# Designing a minibinder against an HPt domain-containing protein

Target sequence: MAEIINNNTTAKIDDEIINNEQFEDMRDLLEEDFADLIQVYFTDCQHRITQLRTAQQEEDNANGFELAHALKGASANLGTTQLVSLSSQLQERCREQRISEQAPLIENIAIALDNAEQEINQRLGQQ

Starting binder: MRVYVLPNMVILRHGDKMEVLFGSEMDKILRAKNRAYEVIFDGKFRVRIFFDKNGKLRAEVEPL

Co-folded model of the target and the binder:
């Protein structure tokens, strides 16, 4: 496999967007329900990212920690690897009471969600 | 009705309705210990989520 999956000049995010084995296992398990799960997942992640931006501005480390935890857990099941990595980092920064410094990390999470959405939509054949 | 019990998430599906339990909802499920965690899904089902005697997470569904 090629070493770089995307060639965007902002490729500071991990090359692996989707763990293929985990993703296909979920797709096989849910069958016709998979597309709806994916839609719920993206909607939920978008909502939590909005809440993270608010928590960051309010210096709410406890809420930031819980939001990052939820993003990480959901992402681990689907194999959205960039989101797992970045959410884990944010969770740790919130544990350290440093959410006020994490606006760039939160925006990288938003970028990772966009990357995951593009890749999944391509695999599902959606427009 | 279907229930998928996965690491870090529970998925409830009936017809065109889907509910996914993540994060803090999963934390509540995991903290329930010897009690069942109950959720009412779609106003039509009582879903009980619990650990069996072997420590495996299970779900039971009862129509209302």
């Amino acid at each position: 496999m090629a070493e770089i999956i995307n060639n965007n000049t902002t490729a500071k995010i991990d090359d692996e967007i989707i763990n293929n084995e985990q993703f296909e296992d979920m797709r096989d398990l849910l069958e016709e329900d998979f597309a709806d799960l994916i839609q719920v997942y993206f909607t939920d992640c978008q909502h939590r990212i909005t809440q993270l931006r608010t928590a960051q501005q309010e210096e709410d480390n406890a809420n930031g920690f819980e939001l990052a935890h939820a993003l990480k857990g959901a992402s681990a099941n689907l194999g959205t690897t960039q989101l797992v990595s970045l959410s884990s980092q944010l969770q740790e920064r919130c544990r350290e009471q440093r959410i006020s410094e994490q606006a760039p990390l939160i925006e990288n999470i938003a970028i990772a969600l966009d990357n995951a959405e593009q890749e999944i939509n391509q695999r599902l054949g959606q427009q | 009705m279907r229930v998928y019990v996965l690491p870090n998430m529970v998925i409830l599906r009936h017809g065109d309705k889907m509910e996914v339990l993540f994060g803090s909802e999963m934390d509540k499920i995991l903290r329930a210990k010897n009690r069942a965690y109950e959720v009412i899904f779609d106003g039509k089902f009582r879903v009980r989520i619990f650990f069996d005697k072997n420590g495996k997470l299970r779900a039971e569904v009862e129509p209302l």

All structures and outcomes here are computed predictions rather than measurements, and real binding may differ.

## The binder's first three strands

What happens when the binder takes R2H in strand 1 and V20W in strand 3?

Result: The variant ranks lower than the start, which remains the running best. Originally, R2 forms salt bridges with target E32 and D33, and V20 rests against target L37 and V40. The variant cannot be placed reliably, so its contacts are unknown. Lost charge or crowding by tryptophan could be responsible.

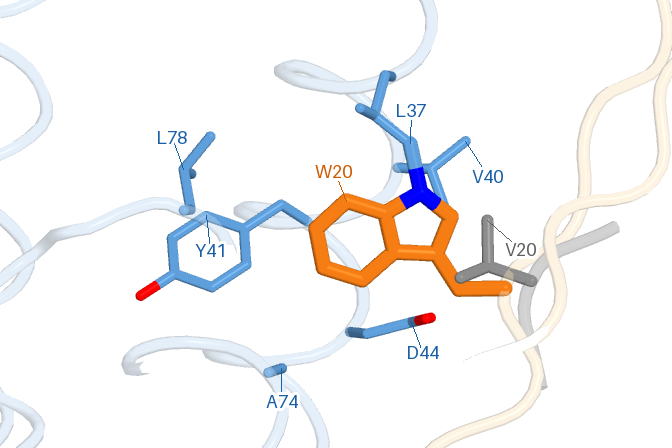
V20W near target L37 and V40, with the old side chain gray, the new one orange and target residues blue. These views use one predicted model apiece and draw its polar contacts as dashes; the description keeps to bonds found in a majority of the models.

How do Y4L in strand 1 and P7A in the following loop fare?

Result: Predicted binding is weaker. Y4 lies against target L30 and hydrogen-bonds to target D33, while P7 grazes target N77. No dependable arrangement emerges after the substitutions. Leucine cannot supply that hydrogen bond, and alanine may loosen the loop.

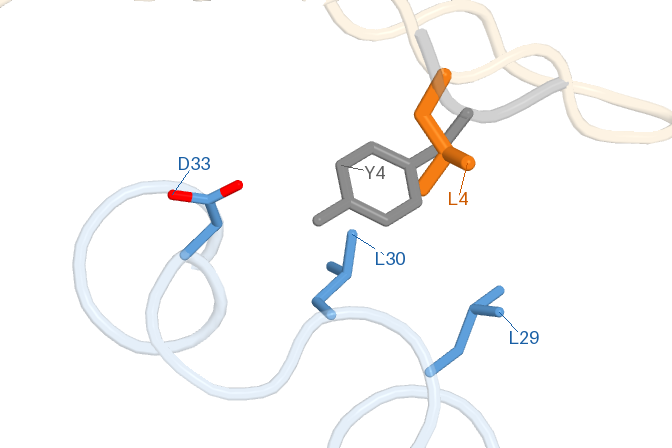
Y4L beside target L29, L30 and D33.

What follows from R2K, M18I in strand 3, and the loop substitutions N34D and R35D?

Result: Predicted affinity decreases. K2 keeps the salt bridges, but where M18 spans target D33, D36, L37 and V40, the shorter, branched isoleucine reaches only D36. Binder positions 34 and 35 make no lasting contact before or after, though added negative charge may also be unwelcome near this acidic target.

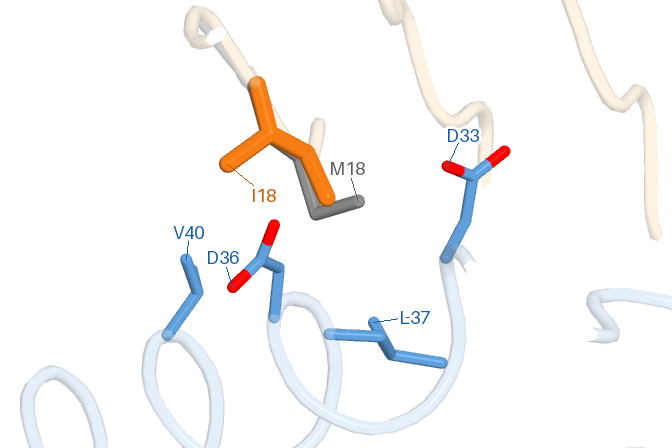
M18I with target D33, D36, L37 and V40.

What if R2K is paired with Y4W?

Result: The ranking is essentially unchanged, and the start is kept. K2 again pairs with target E32 and D33. W4 covers target L29, L30 and D33 but lacks tyrosine's hydrogen bond, so broader packing may offset a lost polar contact.

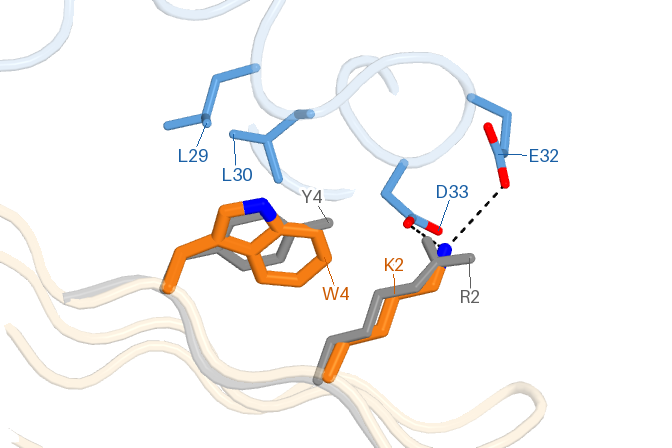
Y4W and R2K near target L29, L30, E32 and D33.

## The first loop and its neighbouring strands

How does the binder respond to L6Q in the loop and R13E in strand 2?

Result: It ranks far lower. L6 touches target M26 and R13 forms salt bridges with target D33 and D36, whereas the variant has no convincing placement. Glutamate probably repels those aspartates, and polar glutamine may suit methionine poorly.

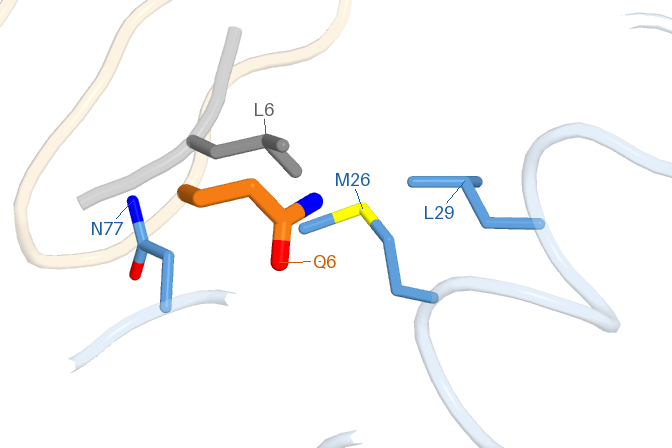
L6Q near target M26, L29 and N77.

What comes of L6P together with E25D in helix 1?

Result: Predicted binding is stronger, making this the running best. P6 keeps leucine's contact with target M26 and adds target L29, perhaps while stiffening the loop. D25 gives up a marginal contact with target R48, and binder S24 now meets target A70. Neither substitution can take the credit alone.

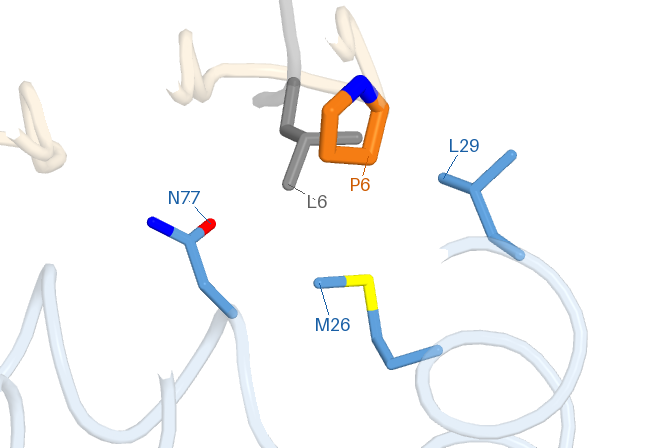
L6P beside target M26 and L29.

Where do Y4F and the strand 2 substitution M9Y leave the design?

Result: Predicted affinity decreases sharply. F4 still touches target L29 and L30 but loses the packing and hydrogen bond with target D33. Y9 retains methionine's contacts with target M26, L37 and N77, adding packing on target A74 and a hydrogen bond to its backbone. The missing hydroxyl at position 4 or extra bulk at 9 may outweigh those gains.

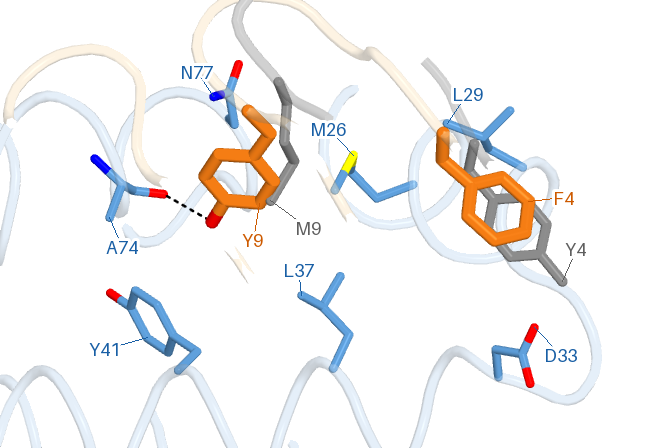
M9Y and Y4F with target M26, D33, A74 and N77.

What is the effect of P7D and N8E in the loop, M9D, and F22V in strand 3?

Result: The variant ranks much lower. In the running best, P7 and N8 brush target N77, M9 provides hydrophobic packing, and F22 lies against target Y41 and A74. The new contacts are uncertain, but burying acids and removing an aromatic ring could both be costly.

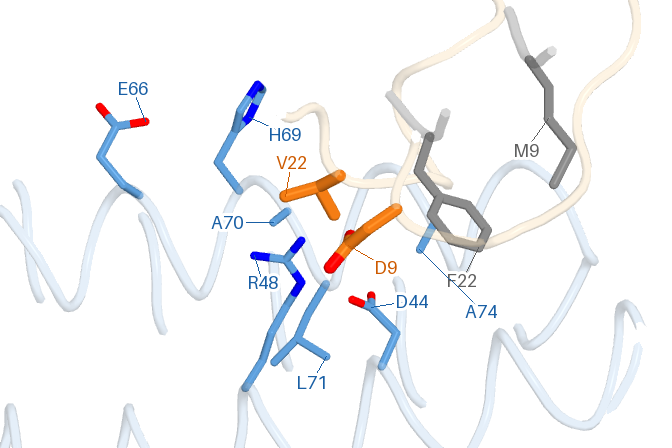
F22V and M9D, overlaid on the earlier design's pose, with target D44, A70 and A74.

How do R2S and R13M affect the interface?

Result: Predicted binding is much weaker. The arginines' salt bridges to target E32, D33 and D36 disappear: S2 has no stable partner, and M13 merely touches D33. Binder Y4 also loses target D33, and binder P6 loses target L29. Charge pairing appears to steady the neighbouring contacts.

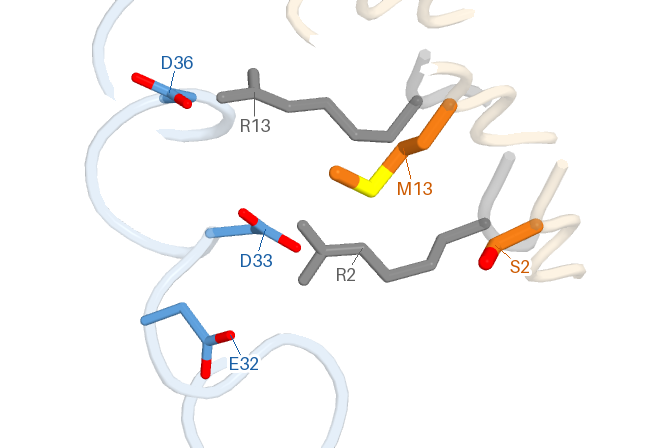
R13M and R2S with target E32, D33 and D36.

What about M9T with G23D in helix 1?

Result: A large decrease in predicted affinity follows, and the binder's position becomes uncertain. Threonine may be too short to replace M9 against target M26, L37 and N77. G23 skims target G73 and N77, where an aspartate might not fit.

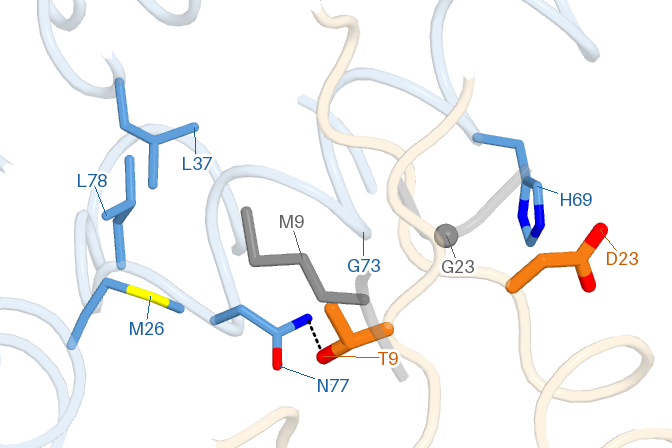
M9T and G23D near target M26, L37, G73 and N77.

## The face of the binder's sheet

How do M18A and F22L, both in strand 3, compare with the running best?

Result: They rank far lower, with no trustworthy model of the complex. M18 covers target D36, L37 and V40, and F22 covers target Y41 and A74. Smaller side chains probably leave this surface poorly filled.

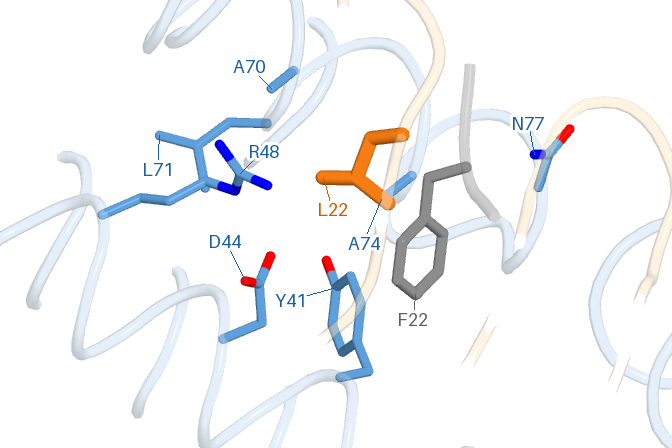
F22L near target Y41, D44 and A74.

What do I11V in strand 2 and E19Q in strand 3 do?

Result: Predicted affinity increases, and both substitutions join the running best. I11 touches target L30 and L37, while V11 here touches only L30. Binder position 19 has no steady partner either way. The contacts do not explain the gain, although removing a negative charge may help.

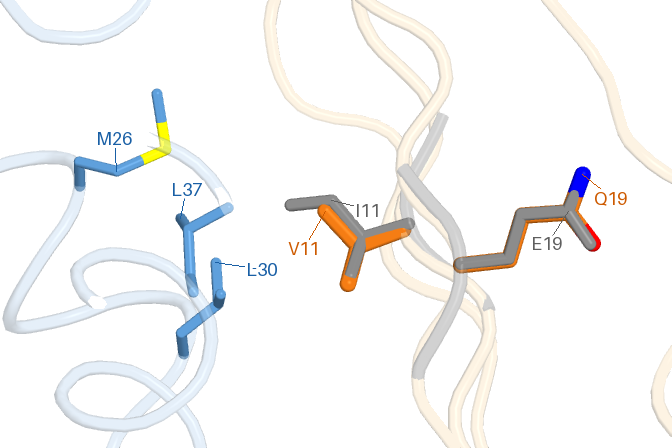
I11V and E19Q with target M26, L30 and L37.

What happens with R2E, Y4K, M18G and F22G across strands 1 and 3?

Result: Predicted binding is far weaker, and no clear docking arrangement remains. Glutamate replaces the arginine paired with target E32 and D33, and lysine replaces the ring against target L29 and L30. The glycines remove side chains that meet target L37, V40, Y41 and A74, and may also destabilize the strand.

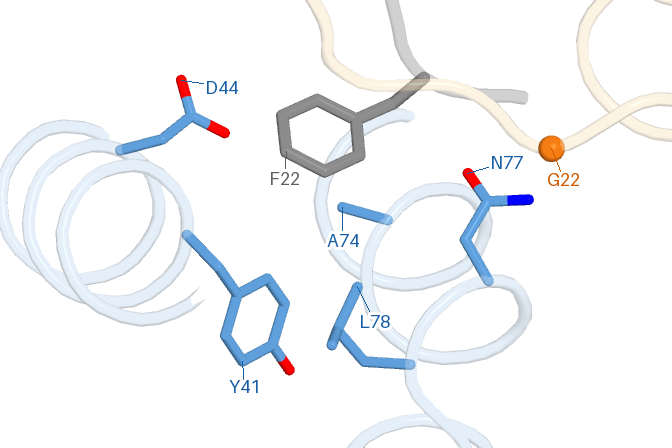
F22G, overlaid on the earlier design's pose, near target Y41, A74 and N77.

## Helix 1, the loops and the adjoining strands

How does the design fare with D27E and K33E in helix 1, A36P in a loop and I49V in strand 5?

Result: It ranks higher and becomes the running best. E27 preserves aspartate's hydrogen bond to target H69, and the other substituted positions still make no steady contact. Elsewhere, binder D25 gains a salt bridge with target R48, and binder R13 gains packing against target D36. Binder N8 loses a backbone hydrogen bond to target N77, and binder M9 leaves target M26 and L37. The benefit may come from a shift in fit, but no single substitution is isolated.

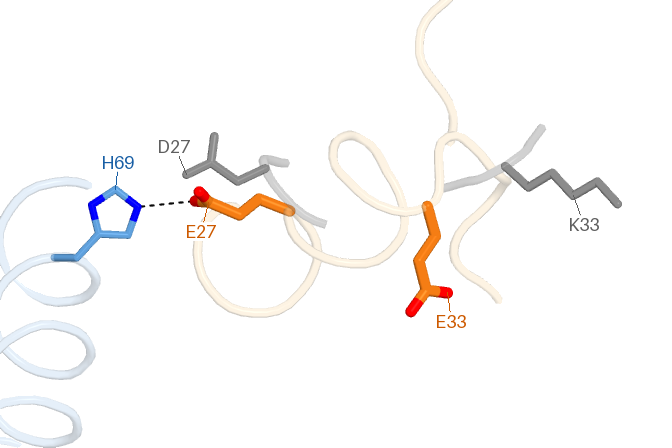
D27E and K33E with target H69.

What follows from the reversal P6L combined with R13K?

Result: Predicted affinity decreases. L6 keeps target M26 but loses target L29. K13 retains the salt bridges to target D33 and D36, yet no longer packs against D36. Binder P7's backbone hydrogen bond to target N77 and binder V11's contact with target L30 also vanish. Shape seems to matter alongside charge.

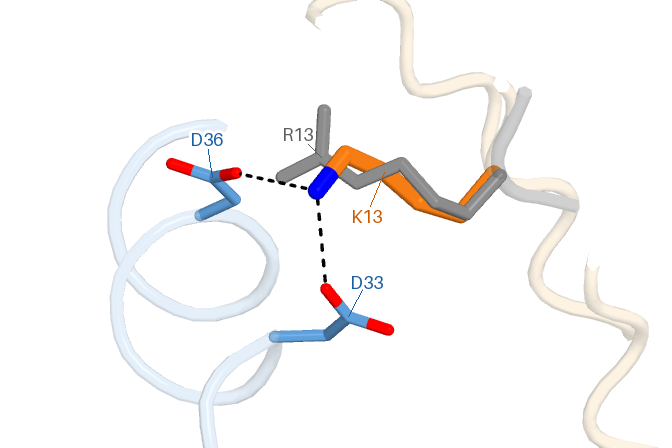
R13K beside target D33 and D36.

How do M18R and F22W fare in strand 3?

Result: The variant ranks much lower and cannot be positioned with confidence. M18 lies against target D33, D36 and L37, and F22 against target D44 and A74. Despite the nearby acids, arginine may replace methionine's packing poorly, or tryptophan may be too large.

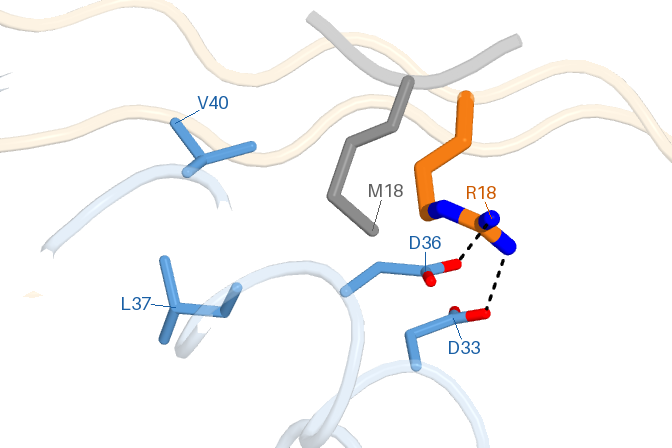
M18R near target D33, D36, L37 and V40.

What is the effect of V5F and P7K in the first loop?

Result: Predicted binding is weaker. F5, like valine, only grazes target L29, while K7 loses proline's backbone hydrogen bond to target N77. Binder M9 and M18 gain target M26 and V40, respectively, but binder Y4, F22 and S24 lose target L29, D44 and A70. A reshaped loop may shift the whole interface.

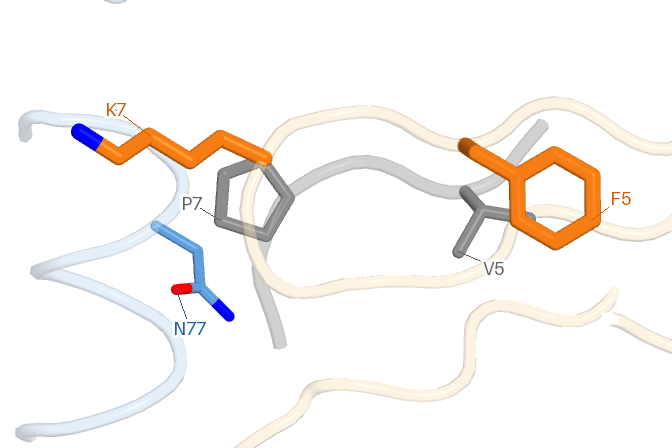
P7K and V5F with target N77.

## The whole interface

The overall best carries L6P, I11V, E19Q, E25D, D27E, K33E, A36P and I49V. It ranks far higher than the start, and its interface is confidently predicted.

Final binder: MRVYVPPNMVVLRHGDKMQVLFGSDMEKILRAENRPYEVIFDGKFRVRVFFDKNGKLRAEVEPL

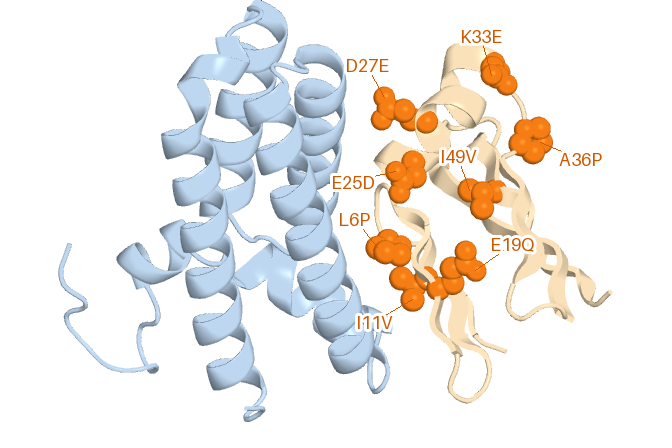
The final complex, with the target pale blue, the binder pale orange and side chains differing from the start as orange spheres.

The predictions favor positive side chains at binder positions 2 and 13, facing the target's acidic E32, D33 and D36. Beside them, they favor tyrosine or tryptophan at 4 and proline at 6 against target M26, L29 and L30, with binder P7's backbone meeting target N77.

Across the sheet, the preferred binder residues are hydrophobic: M9, V11, M18, V20 and F22 cover a target surface that includes L30, L37, V40 and A74. In helix 1, S24 meets target A70, while acidic D25 and E27 engage target R48 and H69.

Because substitutions come in groups, individual preferences remain inferences. On that basis, the predictions argue against neutralizing or reversing the charges at 2 and 13, filling the first loop with acids, and either shrinking or enlarging the side chains at 9, 18 and 22.